# Designing a Minibinder for a Bacillaceae Flagellar Protein

The target is a flagellar protein from Bacillaceae.

Target sequence: MTFAELIHLLRTHAELHESLLVLARRKTEVLKKNDIEALSALLADEQKHLFAIRQLEERRRRWLKEVLGDETATVAQCEAMAKGKEREELRECRERLKQAVNAVAEANELNRQLIEQSLQFVTAMIETFTPTPSTYSRTQDYTPPPDRPLFESKA

Starting binder: MTRAELLARLAEFIRRSGASPEERKQLLLRLLFAVGGEFNDDDWDEFLRAYEESIPDSEPAIEGIRAYRDAQRAAR

Predicted starting complex, target first:
């Protein structure tokens, strides 16, 4: 039994996540600058990476079913079955992929927080805005409030 | 607040607040980045109209906004 195909799939998977990390970090700067053209290009590249990752996951699942009879086998289980150089390569792939996945998750969380802050900013601006109060119907004109004894008595 | 209400309220704010063209651009793009992934076709039409009405010499940015819309649609 050889793990050569699994090792190849895992290396490619790690490389795709490392590339996703570069995109996620560029997205942070693009969001800070409101650069719509750069964001559109990044989203397109991001979708290509996600599609390729899904394809790698399907190939890995199929390989596990065909070779081990268990499509749910983990990389750690495969590492325990492997010997010599293949065991070391699987261990390295597992650690590389784990680190890349965690780094992407951290970068994505930062980007989510920046987007939420932008929404909070826009919402706060809108909610502090007071529309003209004269609009009970489309035919009413603005009527300024009367001069003051009323407001003086409210204190 | 729904995304349609937020867009309508932002467009009204821009029209009535006296915001500068650069301020209008920043607010519209912040909204787009925050909720544009959830826009339906009517939301896109309204956003593009609001942008064109609010921002002088908007053609280069409109091209970028359309590309963003197309990227969002492809992801669905």
């Amino acid at each position: 039994m050889t793990f050569a195909e699994l090792i190849h799939l895992l290396r490619t998977h790690a490389e795709l996540h490392e590339s996703l990390l570069v995109l996620a970090r560029r997205k942070t700067e693009v969001l800070k600058k409101n650069d719509i053209e750069a964001l559109s290009a990044l989203l397109a590249d991001e979708q290509k990476h996600l599609f390729a990752i899904r394809q790698l996951e399907e190939r890995r699942r199929r390989w596990l079913k065909e070779v081990l009879g268990d499509e749910t086998a983990t990389v750690a289980q495969c590492e325990a079955m492997a010997k010599g150089k293949e065991r070391e390569e699987l261990r390295e792939c597992r650690e590389r992929l784990k680190q890349a996945v965690n780094a992407v998750a951290e970068a994505n969380e930062l980007n989510r927080q920046l987007i939420e802050q932008s929404l909070q900013f826009v919402t706060a601006m809108i909610e502090t805005f007071t529309p003209t109060p004269s609009t009970y119907s489309r035919t009413q004109d603005y009527t300024p409030p009367p001069d003051r004894p009323l407001f003086e008595s409210k204190a | 607040m729904t995304r349609a209400e937020l867009l309508a309220r932002l467009a009204e704010f821009i029209r009535r607040s006296g915001a500068s063209p650069e301020e209008r651009k920043q607010l519209l793009l912040r909204l787009l980045f925050a909720v544009g992934g959830e826009f339906n076709d009517d939301d896109w039409d309204e956003f593009l109209r609001a942008y064109e009405e609010s921002i002088p010499d908007s053609e280069p940015a409109i091209e970028g906004i359309r590309a963003y819309r197309d990227a969002q649609r492809a992801a669905r």

All structures and outcomes here are computed predictions, and none rests on a binding measurement.

## 1. F13A+A67R

In the starting design, our first baseline, binder Phe13 in helix 1 packs against target Met125 and Phe129, while binder Ala67 in helix 4 grazes target Ser40. Placed in the baseline, F13A+A67R is predicted to shift binding favorably, and both mutations are carried forward.

Arg67 forms a salt bridge with target Glu37. Ala13 makes only light contact, but binder Arg9 now reaches target Glu127 and Thr130, and binder Glu12 meets Thr130. Removing the ring may let helix 1 settle closer, although the new salt bridge could also contribute.

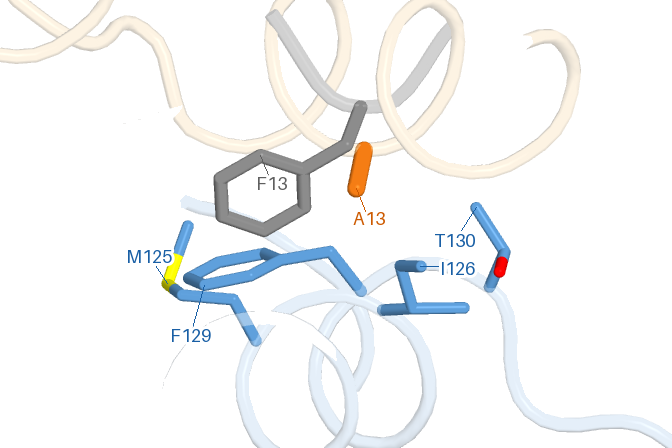
F13A beside target Met125, Ile126, Phe129 and Thr130, with the old side chain gray, the new one orange and target residues blue. Throughout, dashed lines are the polar contacts of just the one model drawn; the description keeps to bonds found in a majority of the models.

## 2. L6Y+R67W

Binder Leu6, in helix 1, rests on target Ile126, and binder Arg67 pairs with target Glu37. The short version for L6Y+R67W: worse predicted binding. The baseline stays.

Tyr6 adds packing on target Leu119 and a hydrogen bond to Thr123, but Trp67 only brushes Ser40. The lost charge pair may outweigh those additions.

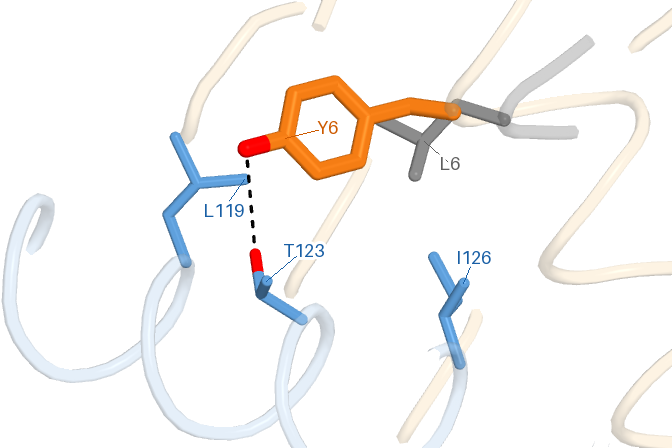
L6Y with target Leu119, Thr123 and Ile126.

## 3. L10V+L32M

Binder Leu10, in helix 1, spans target Val122 and Ile126; binder Leu32, in helix 2, hardly reaches target Ile36. Next to the baseline, the L10V+L32M variant is predicted to bind worse, and it is dropped.

Met32 packs on Ile36, but the shorter Val10 loses Val122, and binder Arg16 loses a hydrogen bond to the target Phe129 backbone. This hydrophobic patch may need leucine's reach.

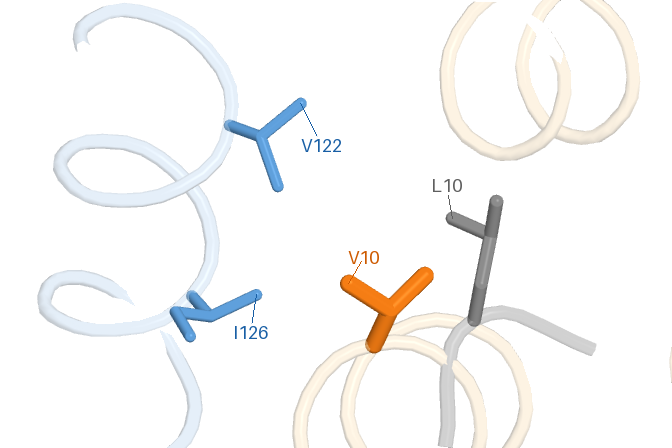
L10V with target Val122 and Ile126.

## 4. A13G+Q26L+R30M

Binder Ala13 lies lightly against target Met125 and its neighbors. In helix 2, binder Gln26 hydrogen-bonds to target Asn34, and binder Arg30 packs on target Ser118 and Phe121. Of the baseline and the A13G+Q26L+R30M variant, the better predicted binder is the baseline, by far.

No reliable pose emerges, so contacts cannot identify the cause. Glycine may loosen helix 1, while the other mutations remove polar groups from helix 2.

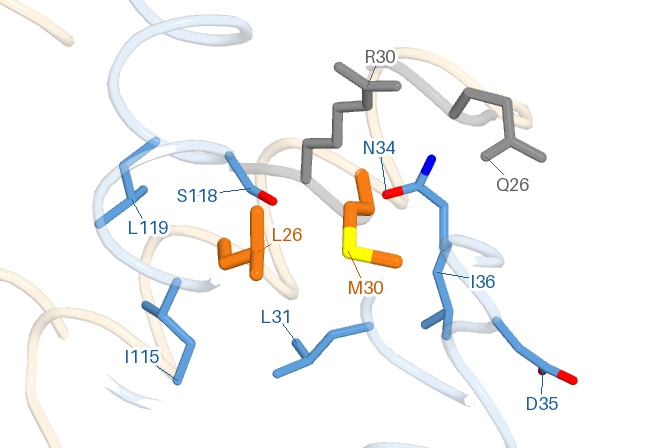
R30M and Q26L near target Asn34, Ile115, Ser118 and Leu119.

## 5. A11R+G64D+A71E

Binder Ala11, in helix 1, has no steady target contact. In helix 4, binder Gly64 makes a backbone hydrogen bond with target Ser40, and binder Ala71 touches target Leu43. Given A11R+G64D+A71E, the binder is predicted to bind better. This variant becomes the baseline.

Glu71 covers target Leu43 and Ala44, and Asp64 packs on Ile36 and Glu37, despite sharing Glu37's negative charge. Arg11 remains uninvolved. Broader packing by helix 4 may explain the gain, but no mutation is tested alone.

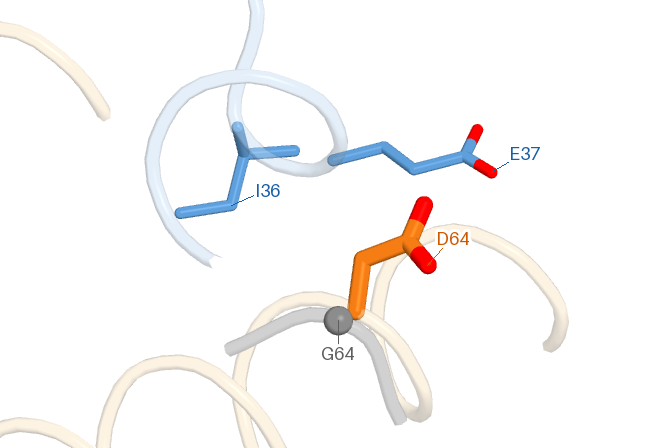
G64D with target Ile36 and Glu37.

## 6. A13S+D64S+Y68W

Binder Ala13 now packs on target Met125, and binder Asp64 on target Ile36 and Glu37. Binder Tyr68, in helix 4, covers target Ile36, Leu39, Ser40 and Leu43. In the baseline, A13S+D64S+Y68W shifts predicted binding unfavorably, so it is not kept.

Ser13 gains a hydrogen bond to target Thr130, Ser64 removes the charge repulsion, and Trp68 reaches target Phe151. However, position 68 loses its backbone hydrogen bond with Ser40, perhaps because the larger ring seats differently.

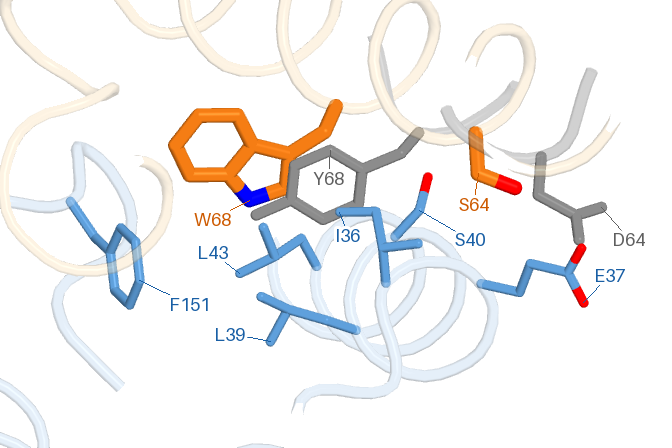
Y68W and D64S with target Ile36, Glu37, Leu39, Ser40, Leu43 and Phe151.

## 7. R9Q+A34Y

Binder Arg9, in helix 1, packs on target Ile126, pairs with Glu127 and hydrogen-bonds to Thr130. Binder Ala34, in helix 2, touches target Leu119. In brief, R9Q+A34Y means much worse predicted binding, and the baseline stands.

Tyr34 adds contacts with target Ile115 and Glu116, but Gln9 keeps only Ile126. Shorter and uncharged, glutamine probably cannot replace arginine's polar network.

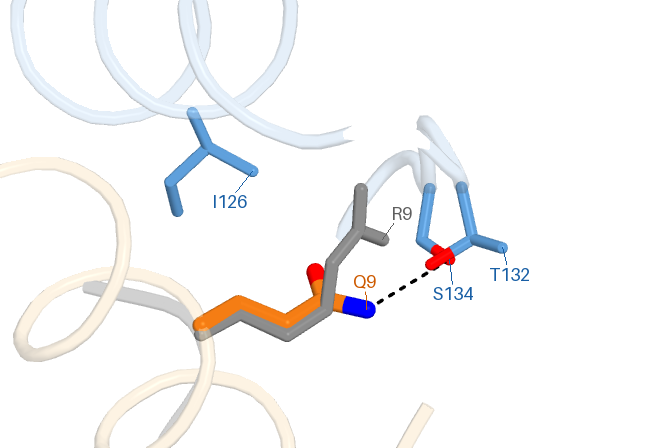
R9Q with target Ile126, Thr132 and Ser134, the old binder laid onto the new pose.

## 8. S17E+Q26H

Binder Ser17, in helix 1, touches target Phe129, and binder Gln26 hydrogen-bonds to target Asn34. Compared with the baseline, the S17E+Q26H variant is modelled to bind far worse and is discarded.

Both contacts survive, and His26 also meets target Phe151, but binder Arg16 loses its packing and hydrogen bond with Phe129. Glu17 may disturb this neighboring arginine, though His26 cannot be excluded.

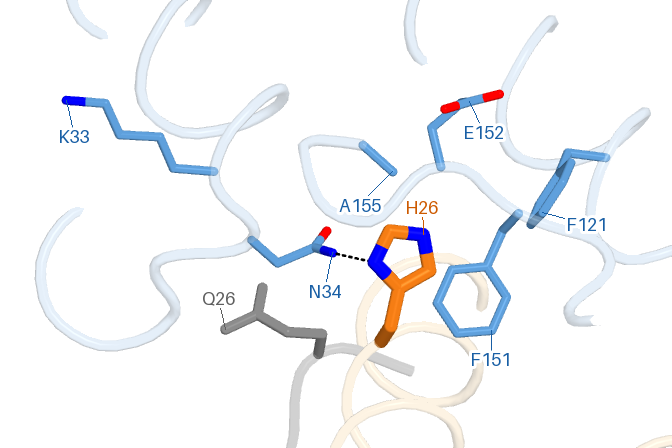
Q26H with target Lys33, Asn34, Phe121 and Phe151.

## 9. R9Y+Q72Y+A75T

Binder Arg9 engages target Ile126, Glu127 and Thr130. In helix 4, binder Gln72 skims target Leu43, and binder Ala75 packs on target Gln47. Between the baseline and the R9Y+Q72Y+A75T variant, the predicted advantage lies heavily with the baseline.

The variant cannot be placed with confidence. Tyrosine cannot form Arg9's salt bridge, a plausible cause, but the helix 4 mutations may also matter.

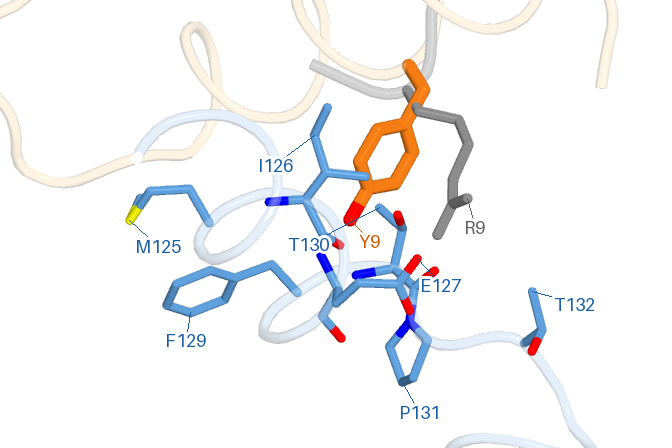
R9Y near target Ile126, Glu127 and Thr130, the variant laid onto the earlier design's pose.

## 10. Q26R+E71K

Binder Gln26 hydrogen-bonds to target Asn34, and binder Glu71 lies on target Leu43 and Ala44. With Q26R+E71K, the binder is expected to bind about as before, so the baseline is retained.

Arg26 loses the hydrogen bond, while Lys71 keeps the packing and adds target Ser40. Unless the effects cancel, that bond is dispensable and length matters more than charge at position 71.

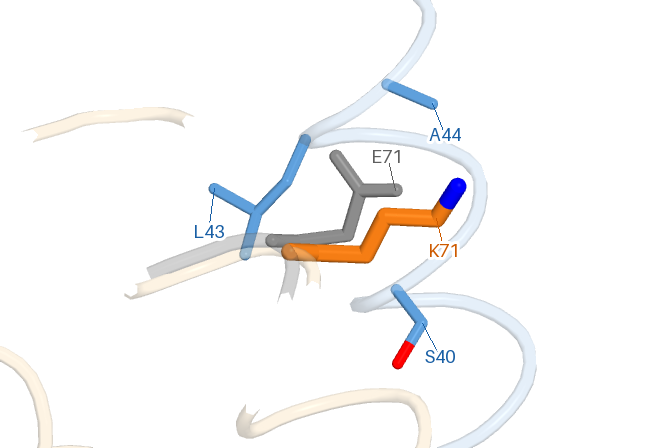
E71K with target Ser40, Leu43 and Ala44.

## 11. A13N+R30I

Binder Ala13 contacts target Met125, and binder Arg30 stretches across target Ser118, Phe121 and Val122. Introduced into the baseline, A13N+R30I shifts predicted binding sharply for the worse and is set aside.

Asn13 hydrogen-bonds to the Met125 backbone, but binder Arg9 and Glu12 lose target Thr130, and Ile30 misses Phe121. Asparagine may displace helix 1, and branched isoleucine lacks arginine's reach.

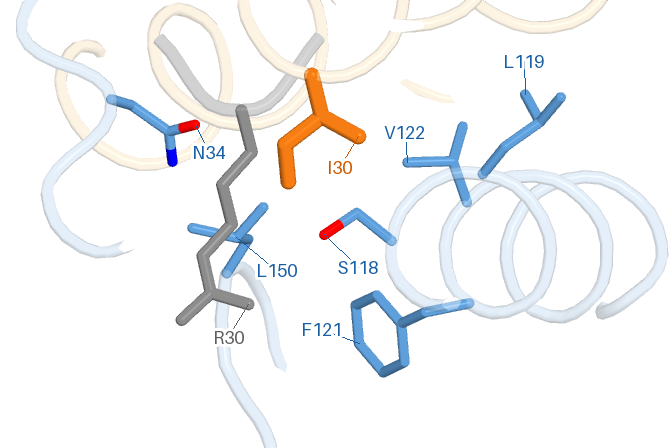
R30I with target Ser118, Phe121 and Val122.

## 12. Q26S+Q72L

Binder Gln26 packs against and hydrogen-bonds to target Asn34; binder Gln72 is at the fringe of target Leu43. The short version for Q26S+Q72L: better predicted binding. Both mutations join the baseline.

Neither new side chain makes much contact. Elsewhere, binder Ala13 gains target Ile126 and binder Glu71 gains target Ser40, while binder Asp64 and Arg67 lose some packing. A subtle reseating is possible, but the contacts offer no clear explanation.

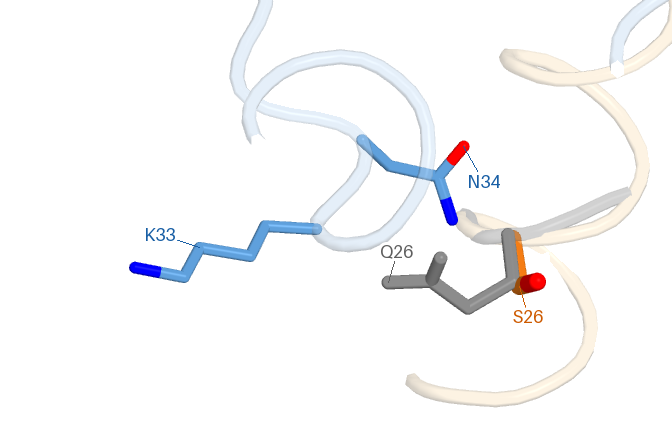
Q26S with target Lys33 and Asn34.

## 13. E12L+F33H

Binder Glu12, in helix 1, touches target Thr130. Binder Phe33, in helix 2, nestles among target Leu31, Asn34, Ile36 and Leu39. Next to the baseline, the E12L+F33H variant is expected to bind far worse, and it is dropped.

Leu12 keeps Thr130, but His33 loses Ile36, and binder Arg9 loses its salt bridge. A smaller, polar ring probably suits this largely hydrophobic pocket poorly, while Leu12 may unsettle Arg9.

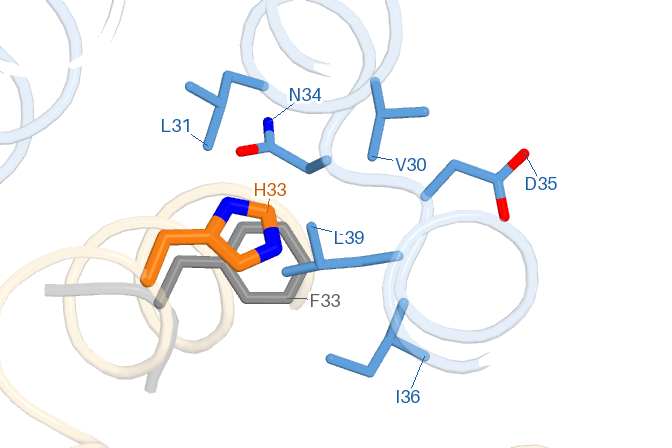
F33H with target Leu31, Asn34, Ile36 and Leu39.

## 14. L31P+R67M+E71D

Binder Leu31, in helix 2, grazes target Leu119 and Val122. Binder Arg67 now only brushes target Ser40, while binder Glu71 packs on target Ser40, Leu43 and Ala44. Of the baseline and the L31P+R67M+E71D variant, the baseline is by far the better predicted binder.

Pro31 and Met67 remain peripheral; Asp71 hydrogen-bonds to Ser40 but loses Ala44. Proline, which lacks a backbone NH, may distort helix 2, and the shorter aspartate may add to the cost.

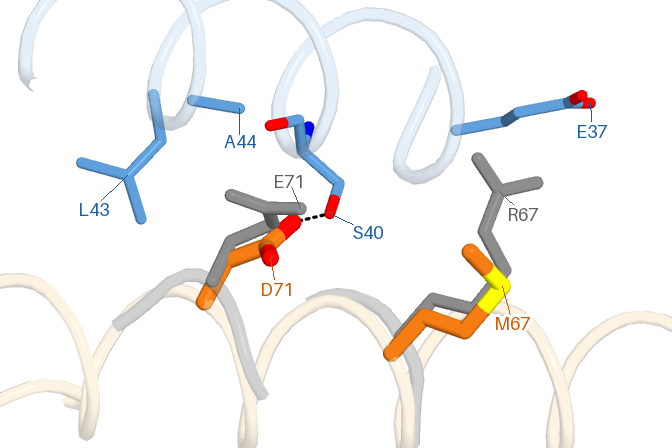
E71D and R67M with target Glu37, Ser40, Leu43 and Ala44.

## 15. R30G+A34Q

Binder Arg30 hydrogen-bonds to target Ser118 and packs on it, Phe121 and Val122. Binder Ala34 sits against target Leu119. Given R30G+A34Q, the binder is predicted to bind much worse, so the baseline holds.

Gly30 loses all those contacts, Gln34 trades Leu119 for target Ile115 and Ser118, and binder Arg9 loses its polar links. Removing a long central side chain probably loosens the wider interface.

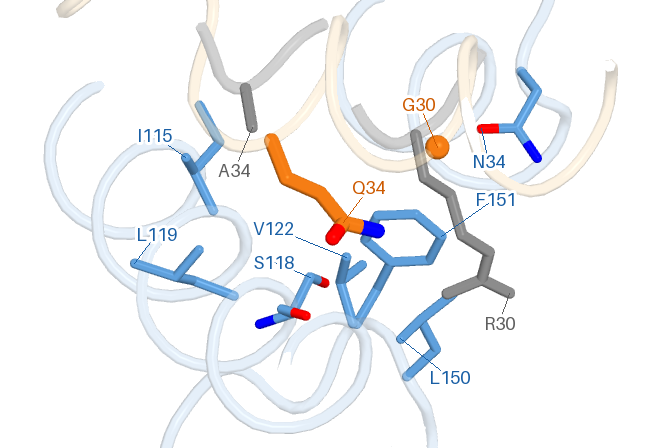
A34Q and R30G with target Ile115, Ser118, Leu119 and Val122.

## 16. A13W+R16F+S17L

Along helix 1, binder Ala13 touches target Met125 and Ile126, binder Arg16 hydrogen-bonds to the target Phe129 backbone and packs on Phe129 and Thr130, and binder Ser17 also meets Phe129. Placed in the baseline, A13W+R16F+S17L shifts computed binding very unfavorably and is not adopted.

No dependable pose is found. Tryptophan may crowd position 13, and phenylalanine's side chain cannot donate a hydrogen bond as arginine's can.

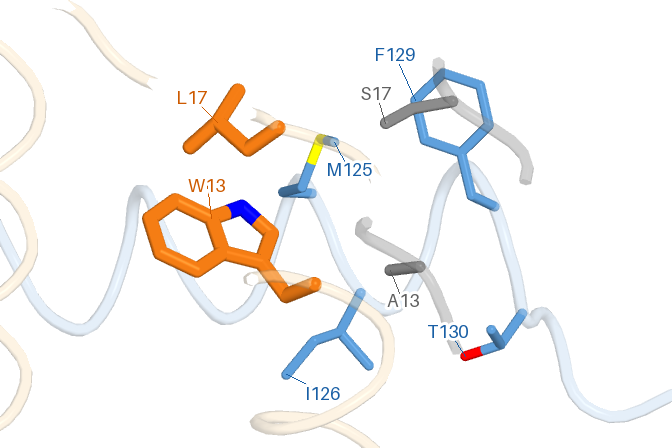
A13W and S17L near target Met125, Ile126, Phe129 and Thr130, the variant laid onto the earlier design's pose.

## 17. I65K+E71D

Binder Ile65, in helix 4, packs on target Ile36, and binder Glu71 on target Ser40, Leu43 and Ala44. In short, I65K+E71D gives far worse predicted binding, leaving the baseline unchanged.

The pose shifts: Lys65 has no steady contact, Asp71 pairs with target Lys48, and binder Arg9 loses its salt bridge. The new charge pair apparently cannot make up for the lost packing.

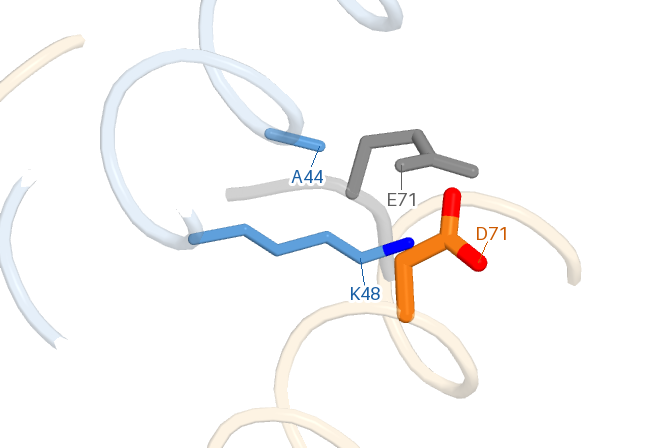
E71D with target Ala44 and Lys48, the old binder laid onto the new pose.

## What the target wants from a binder

The best design is variant 12, carrying A11R+F13A+Q26S+G64D+A67R+A71E+Q72L. It has a confidently modelled interface and is predicted to bind far better than the start.

Final binder: MTRAELLARLREAIRRSGASPEERKSLLLRLLFAVGGEFNDDDWDEFLRAYEESIPDSEPAIEDIRRYRDELRAAR

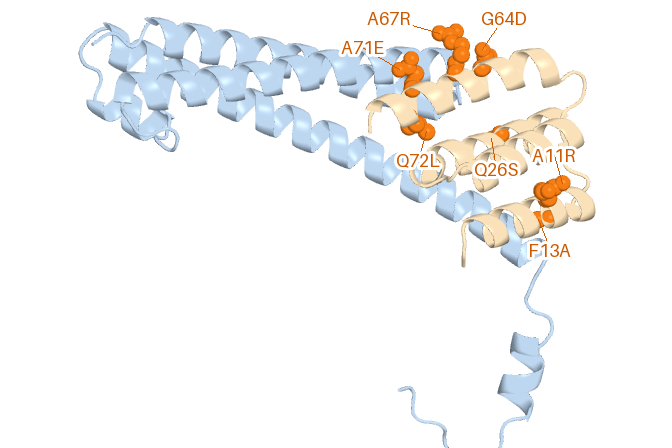
The final complex, target pale blue and binder pale orange, with side chains that differ from the start as orange spheres.

Because mutations come in groups, preferences at single positions remain inferences. In binder helix 1, the predictions favor Arg9 for target Glu127 and Thr130, Arg16 for the target Phe129 backbone, leucines at 6 and 10 against target Ile126, and a small, nonpolar alanine at 13.

In binder helix 2, they favor the long Arg30 across target Ser118, Phe121 and Val122, a small Ala34 against target Leu119, and the hydrophobic Phe33 in the pocket of target Leu31, Ile36 and Leu39. Position 26 needs no hydrogen bond to target Asn34.

In binder helix 4, they favor Ile65 on target Ile36, Tyr68 across target Ile36, Leu39 and Leu43, and a long side chain, glutamate or perhaps lysine, at 71.

The predictions disfavor replacing binder Arg9, Arg16 or Arg30, putting glycine or proline within the contacting helices, shortening position 71 to aspartate, and making hydrophobic contacts polar. Larger aromatic rings can add contacts, yet predicted binding falls in variants that gain these at the expense of established salt bridges or hydrogen bonds.